Fitting a nanobody to the surface of CutA

A protein surface that mixes oily side chains, charges and exposed backbone poses a chemical problem: a binder must cover the nonpolar parts without leaving buried polar groups unpaired. The site considered here, on the bacterial divalent-cation tolerance protein CutA, spreads such a mixture across helices, strands and loops.

Target sequence: MSSRKIVLAYCTFPDRETAARICEILVREGTIACANVTTPHLAIYAWQGQVHKEEESAAWLKTTTTKKAALKERIRAIHPYQNPCLIFLDICDGLPDFLKWVYVQSL

Starting nanobody: DVQLVESGGGVVQPGGSLRLSCVASGYTSSINYVGWYRQAPGKEREKVAHIYGDFSGYYADSAKGRFTISRDESKNTVYLQMNSLRPEDTAAYYCRAIDGETGIGYWGQGTLVTVSS

The predicted pose of the binder on its target:
């Protein structure tokens, strides 16, 4: 399976429980093959000239290149943030059987 | 900014009920996420329940079937109805709200719940 058919996405959430709930919805709907929900982390960012520090959780999402648009639309619809962090990373290589599994699960 | 004030805590016998309230004031129009957390002495703060958007509430396993979170947007108030209280529910209870436009989270100062005979 070519790694060009598979993408890794990074998304952040207000807490681990929200991340887990949304990722479960996405897996059940076939929008992603799987997700890895992280332990909470400190998010640091600027807003209106001030630096904010907030506790968040992240998830690494595995899906296909063709599902990127669907994932963006679905996250926008169900995510608690109006402009959530959702970014994609190209995959340069991976174990062939795992890449195939992701492709099949995201059909 | 948003300010959160909890009330409704107190001392109650096991099996009793309490209703916590959290009143939000300030710039609340983009608050999209509200929840309740608790912290028992010597333990880390843990989520009890939350709601956001049109989804049904999330509840921790320890709260399912006994606690109900609800929101009255006309009063900018979030409630936690706690039934069938147990000694292990003894904790300080904190309200949380998150602004959906900025991702900034806010905490109240807490209200104490003690469940003892």
């Amino acid at each position: 399976m070519s790694s060009r058919k598979i993408v890794l996405a990074y998304c952040t959430f207000p807490d681990r429980e929200t991340a887990a709930r949304i990722c479960e919805i996405l897996v059940r709907e076939g929008t992603i093959a799987c997700a890895n929900v992280t332990t909470p982390h400190l998010a640091i960012y600027a807003w209106q000239g001030q630096v904010h520090k907030e506790e968040e959780s992240a998830a690494w999402l595995k899906t296909t290149t063709t599902k990127k648009a669907a994932l963006k639309e679905r996250i926008r619809a169900i995510h608690p943030y109006q402009n959530p962090c959702l970014i994609f990373l190209d995959i340069c290589d991976g174990l062939p059987d795992f890449l195939k599994w992701v492709y099949v699960q995201s059909l | 900014d948003v300010q959160l004030v909890e009330s409704g805590g107190g001392v109650v016998q096991p099996g009793g009920s309490l209703r916590l309230s959290c009143v939000a004031s300030g710039y609340t129009s983009s608050i999209n996420y509200v929840g309740w957390y608790r912290q028992a002495p010597g333990k880390e703060r843990e989520k009890v329940a939350h709601i956001y958007g049109d989804f049904s509430g999330y509840y921790a396993d320890s709260a399912k079937g006994r606690f109900t979170i609800s929101r009255d947007e006309s009063k900018n108030t979030v409630y936690l109805q706690m039934n069938s209280l147990r000694p292990e529910d003894t904790a300080a209870y904190y309200c949380r709200a998150i602004d959906g436009e900025t991702g900034i989270g806010y905490w109240g100062q807490g209200t104490l719940v003690t469940v003892s005979s």

Nothing here is measured, as every structure and every effect on binding comes from a model. Residues are numbered sequentially along each chain, without an antibody numbering scheme. Each variant is made from the best design so far, called the parent. The first parent is the starting nanobody, which has no reliably predicted position on CutA.

Will the target be bound less tightly after I104→V in CDR3, the binder's third binding loop?

Result: Yes, less tightly, by prediction. Valine is one carbon smaller than isoleucine, but neither design docks reliably, so no contact explains the difference.

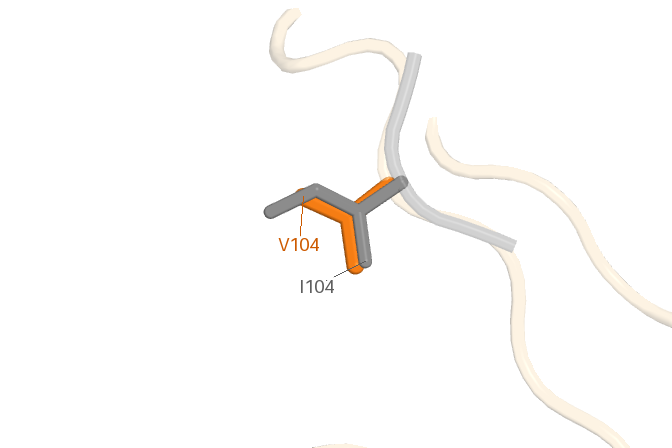
I104→V, with the old binder overlaid on the new pose, the old side chain gray and the new orange; target residues, blue in close-ups, are too distant to appear here. Each close-up shows one of several predicted models, with close polar atoms joined by dashes; the discussion ignores those that don't recur across predictions.

Could you say whether Y52→K, in the binder's CDR2, is favourable for binding?

Result: No, it is predicted to be unfavourable. An aromatic ring gives way to a flexible, positive side chain, and the binder's placement stays uncertain.

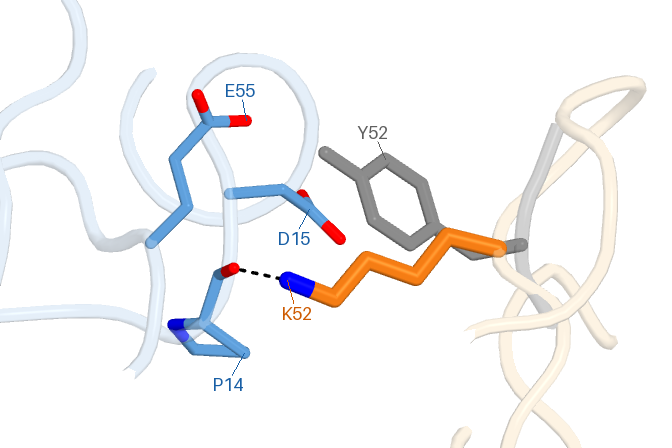
Y52→K with target P14, D15 and E55, the old binder overlaid on the new pose.

Should I expect Y58→S, also in CDR2, to boost binding?

Result: No, expect a decline. Serine keeps a hydroxyl but lacks the ring, and there is no dependable complex to show why that matters.

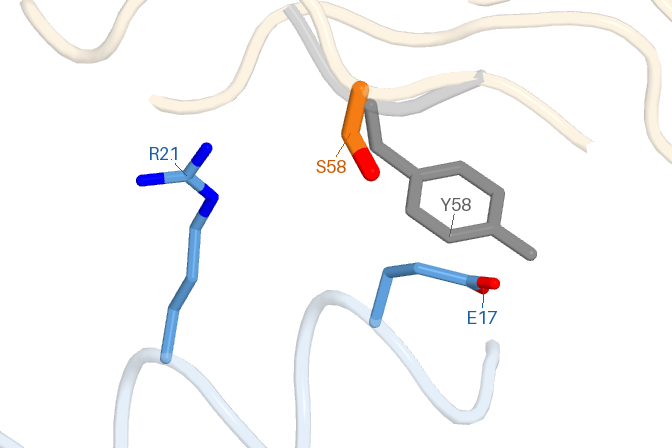
Y58→S with target E17 and R21, the old binder overlaid on the new pose.

Does T102→I, in CDR3, leave the target bound more firmly than the parent does?

Result: No, less firmly in the model. The side chain becomes larger and wholly nonpolar, while its partners remain unknown.

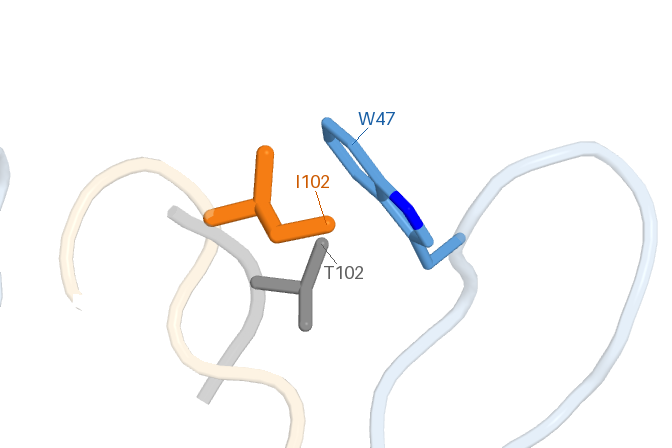
T102→I with target W47.

Judge the I98→W variant in CDR3: does binding drop?

Result: Yes, predicted binding drops. A large aromatic group here does not settle the binder onto the target.

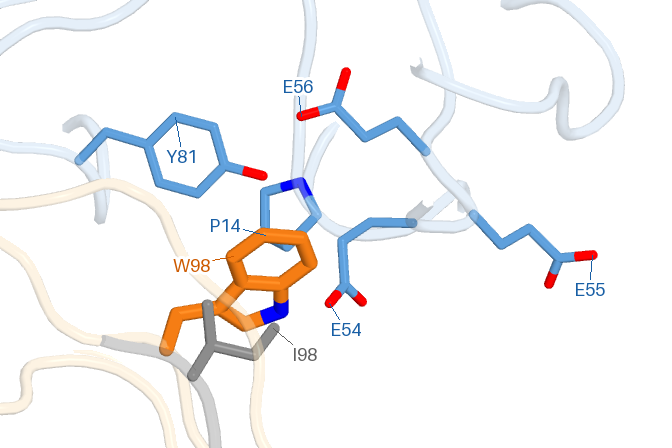
I98→W with target P14, E54, E55, E56 and Y81.

How would you describe the impact of G100→L, in CDR3, on binding?

Result: Negative, the model suggests. Leucine adds bulk and restricts the backbone, but there are no trustworthy contacts to interpret. The starting design remains the parent.

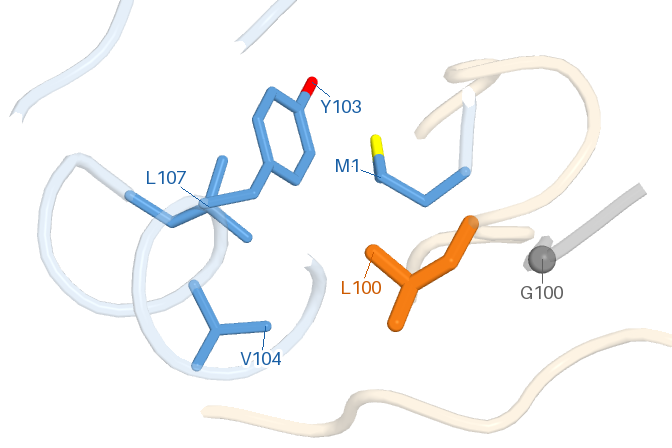
G100→L with target M1, Y103, V104 and L107, the old binder overlaid on the new pose.

Will the target be bound less tightly after V34→N in CDR1 together with Y52→W in CDR2?

Result: No, far more tightly, by prediction, and the binder now has a well-defined position. Its W52 rests against target T18, R21 and I22 on a helix and P80 in a loop, and hydrogen-bonds to the backbone of target I78. Tryptophan seems suited to this spot because it combines a broad nonpolar face with an NH donor. Binder N34 makes no consistent target contact but could act indirectly, so neither substitution earns sole credit. Both enter the new parent.

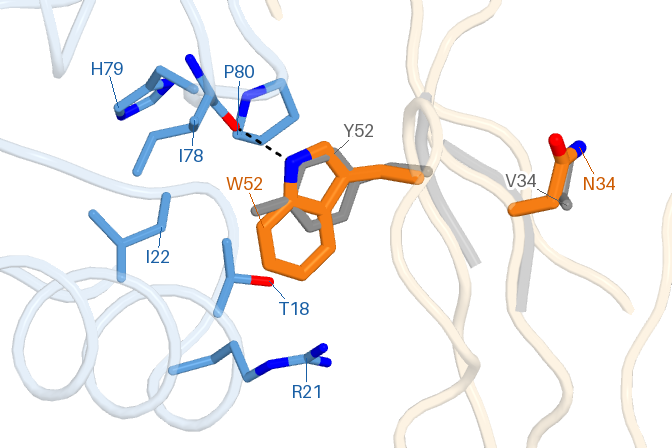
V34→N and Y52→W with target T18, R21, I22, I78, H79 and P80.

Is I98→E, in CDR3, a favourable change for binding?

Result: No, it is predicted to be strongly unfavourable. Binder I98 only grazes target P14 and Y81, yet with glutamate the docking becomes uncertain. Placing a charge beside those rings may cost it water without supplying a partner.

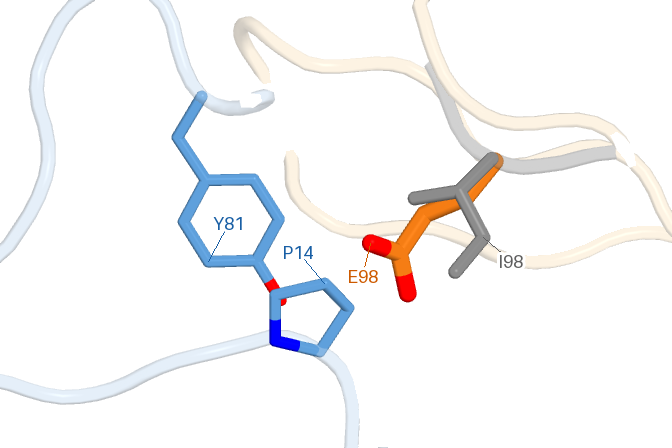
I98→E with target P14 and Y81, the variant overlaid on the parent's pose.

Should I expect G103→K, in CDR3, to boost binding?

Result: Yes, a boost is expected. The glycine's backbone hydrogen-bonds to target Y45, whereas lysine lies against target Y81 and bonds to the backbone of target N83. Its hydrocarbon stem probably suits the ring while its amino tip reaches a carbonyl. This variant becomes the parent.

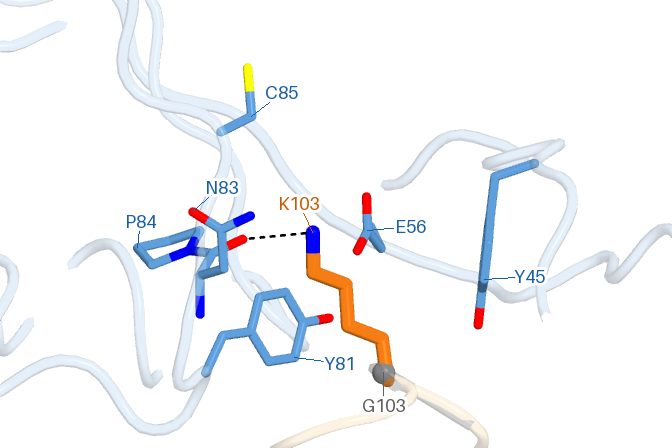
G103→K with target Y45, E56, Y81, N83, P84 and C85.

Is the target held more firmly with G100→F, in CDR3, than by the parent?

Result: No, far less firmly in the model. Binder G100 shares a backbone-to-backbone hydrogen bond with target Q82, and the variant can no longer be placed reliably. Such a close approach may leave little room for a ring.

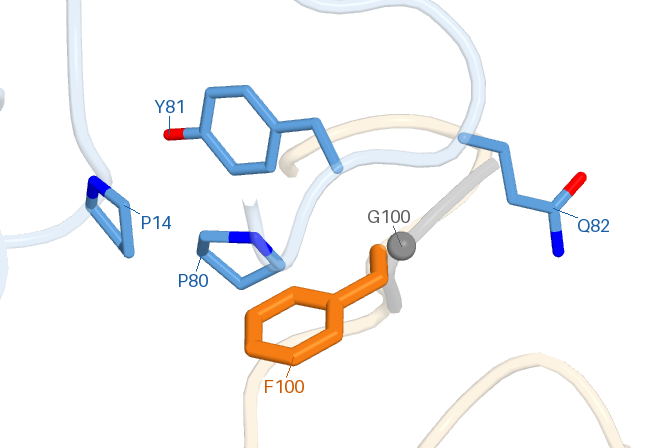
G100→F with target P14, P80, Y81 and Q82.

Judge the I98→M variant in CDR3: does binding drop?

Result: Yes, computed binding drops. In this parent, I98 sits against target P14, while methionine reaches both P14 and target Y81. The added contact does not explain the decline, though a more flexible side chain may cost more to hold still.

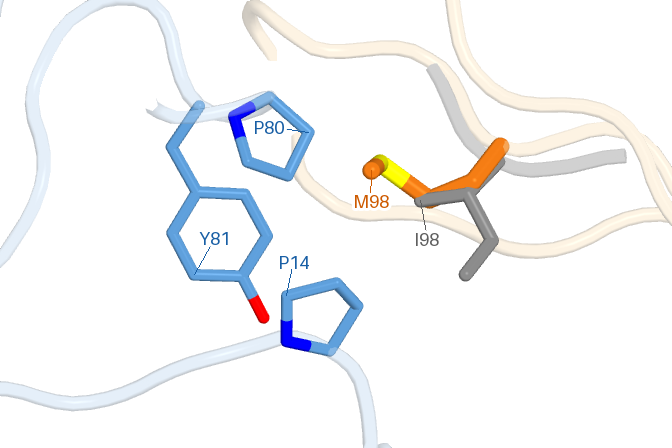
I98→M with target P14, P80 and Y81.

How would you describe the impact of W52→L, in the binder's CDR2?

Result: Strongly negative, the model suggests. Leucine still meets target T18 and P80 but loses R21, I22 and the hydrogen bond to I78. Elsewhere, binder N32 gains contact with target P80, and binder S56 loses a backbone hydrogen bond to target R21. With binder N34 unchanged, this variant shows that tryptophan itself matters, probably through both its size and its NH.

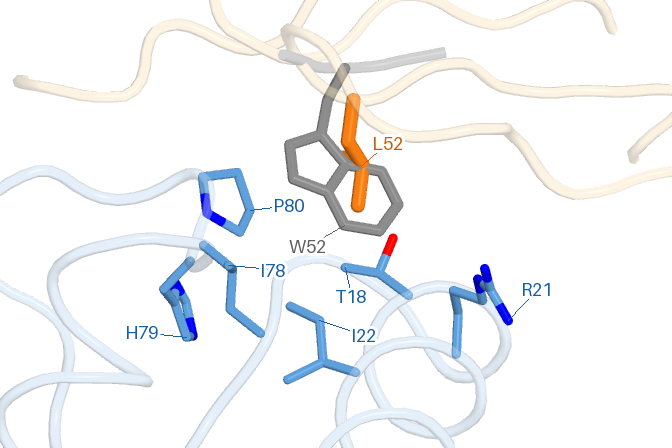
W52→L with target T18, R21, I22, I78, H79 and P80.

Will the target be bound less tightly after T102→S in CDR3?

Result: No, more tightly, by prediction. Both residues lie against target W47 and hydrogen-bond through their backbone to target Y45, so the contacts do not explain the gain. Removing a methyl group may ease the fit. Serine is carried into the new parent.

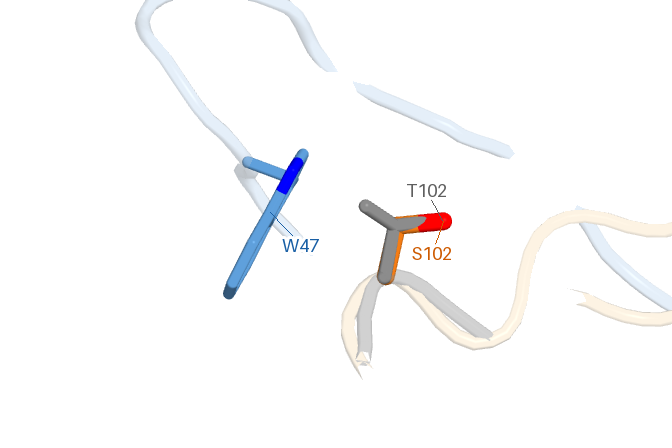
T102→S with target W47.

Could you say whether K103→R together with I104→P, both in CDR3, is favourable for binding?

Result: No, the pair is predicted to be highly unfavourable. The parent's K103 engages target Y81 and N83, and its I104 leans on target H52, but the variant has no dependable placement. Arginine has a bulkier tip, and proline constrains the backbone and removes its NH. Either or both could be responsible.

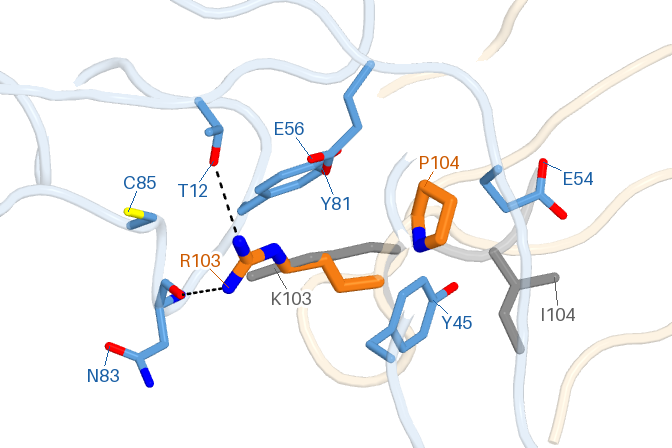
K103→R and I104→P with target residues including Y45, E54, Y81 and N83.

Should I expect G100→Y, in CDR3, to boost binding?

Result: No, expect a decline. Tyrosine keeps the backbone bond to target Q82 and adds packing against target Y81 and Q82. However, binder N32 loses its hydrogen bond to the backbone of target P80, binder Y33 its packing against target D15, and binder E101 its packing against target Q82. Making room for the ring seems to disturb the surrounding interface.

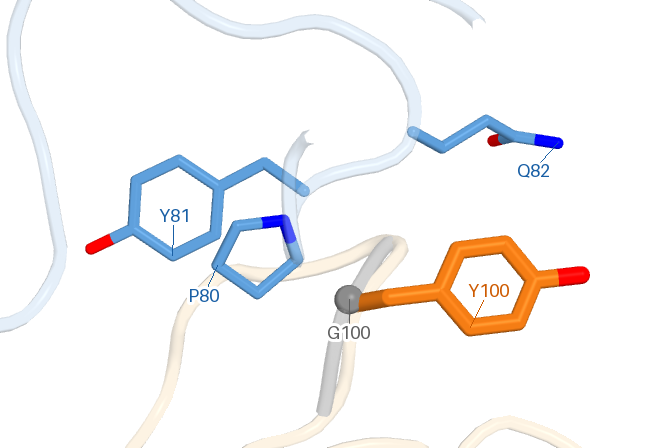
G100→Y with target P80, Y81 and Q82.

Does S56→E, in the binder's CDR2, leave the target bound more firmly than the parent does?

Result: No, about as firmly in the model. Serine only brushes target R21, and glutamate finds no lasting contact despite that nearby positive charge. The parent keeps serine.

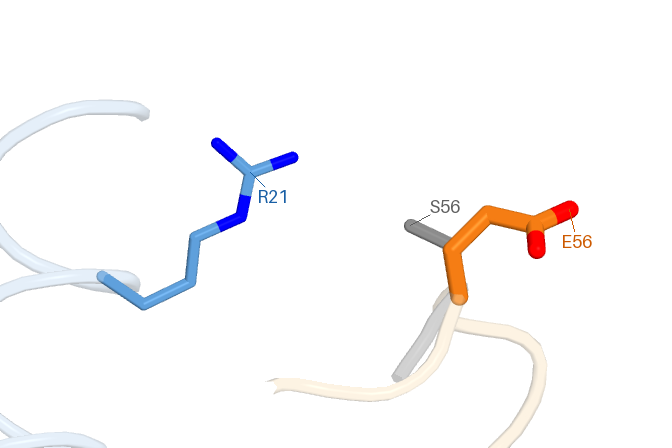
Binder S56→E with target R21.

The best design overall carries V34→N, Y52→W, T102→S and G103→K. It has a confidently modelled interface and is predicted to bind far better than the starting nanobody.

Final sequence: DVQLVESGGGVVQPGGSLRLSCVASGYTSSINYNGWYRQAPGKEREKVAHIWGDFSGYYADSAKGRFTISRDESKNTVYLQMNSLRPEDTAAYYCRAIDGESKIGYWGQGTLVTVSS

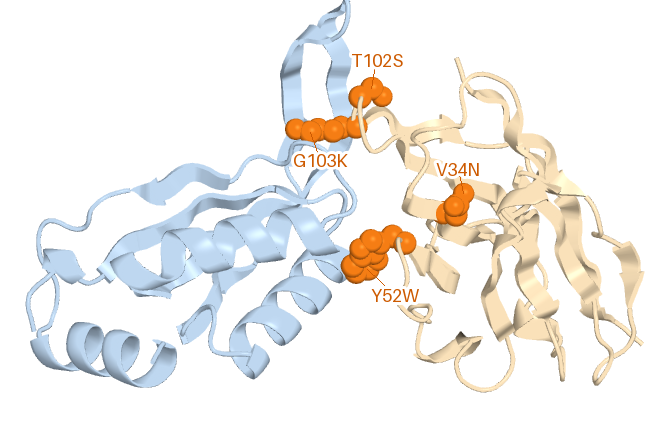
The whole final complex, with the target pale blue, the binder pale orange and side chains that differ from the start as orange spheres.

What, then, does CutA want from a binder? The predictions favour a large aromatic side chain with a hydrogen-bond donor at binder position 52, where tryptophan spans target T18, R21, I22 and P80 and bonds to the backbone of I78. Binder F55 extends this patch over target R21, I25 and I78. Polar partners lie alongside: binder framework K47 forms salt bridges with target D15 and E17, binder Y33 bonds to target D15, binder N32 bonds to the backbone of target P80, and binder H50 and Y58 rest against target E17. These supporting roles are read from the final model.

In CDR3, the predictions favour a close fit. That means glycine at 100 for the backbone bond to target Q82, a small serine at 102 beside target Y45 and W47, and lysine at 103 to reach target Y81 and N83. Isoleucines at binder positions 98 and 104 meet target P14 and H52 respectively, binder E101 lies against target W47 and Q82, and the backbone of binder G105 bonds to target E54.

The predictions weigh against leucine or lysine at binder position 52, bulk at 100, glutamate or methionine at 98, and arginine at 103 combined with proline at 104. They also caution against adding contacts for their own sake, since a residue that touches more of CutA can still weaken predicted binding.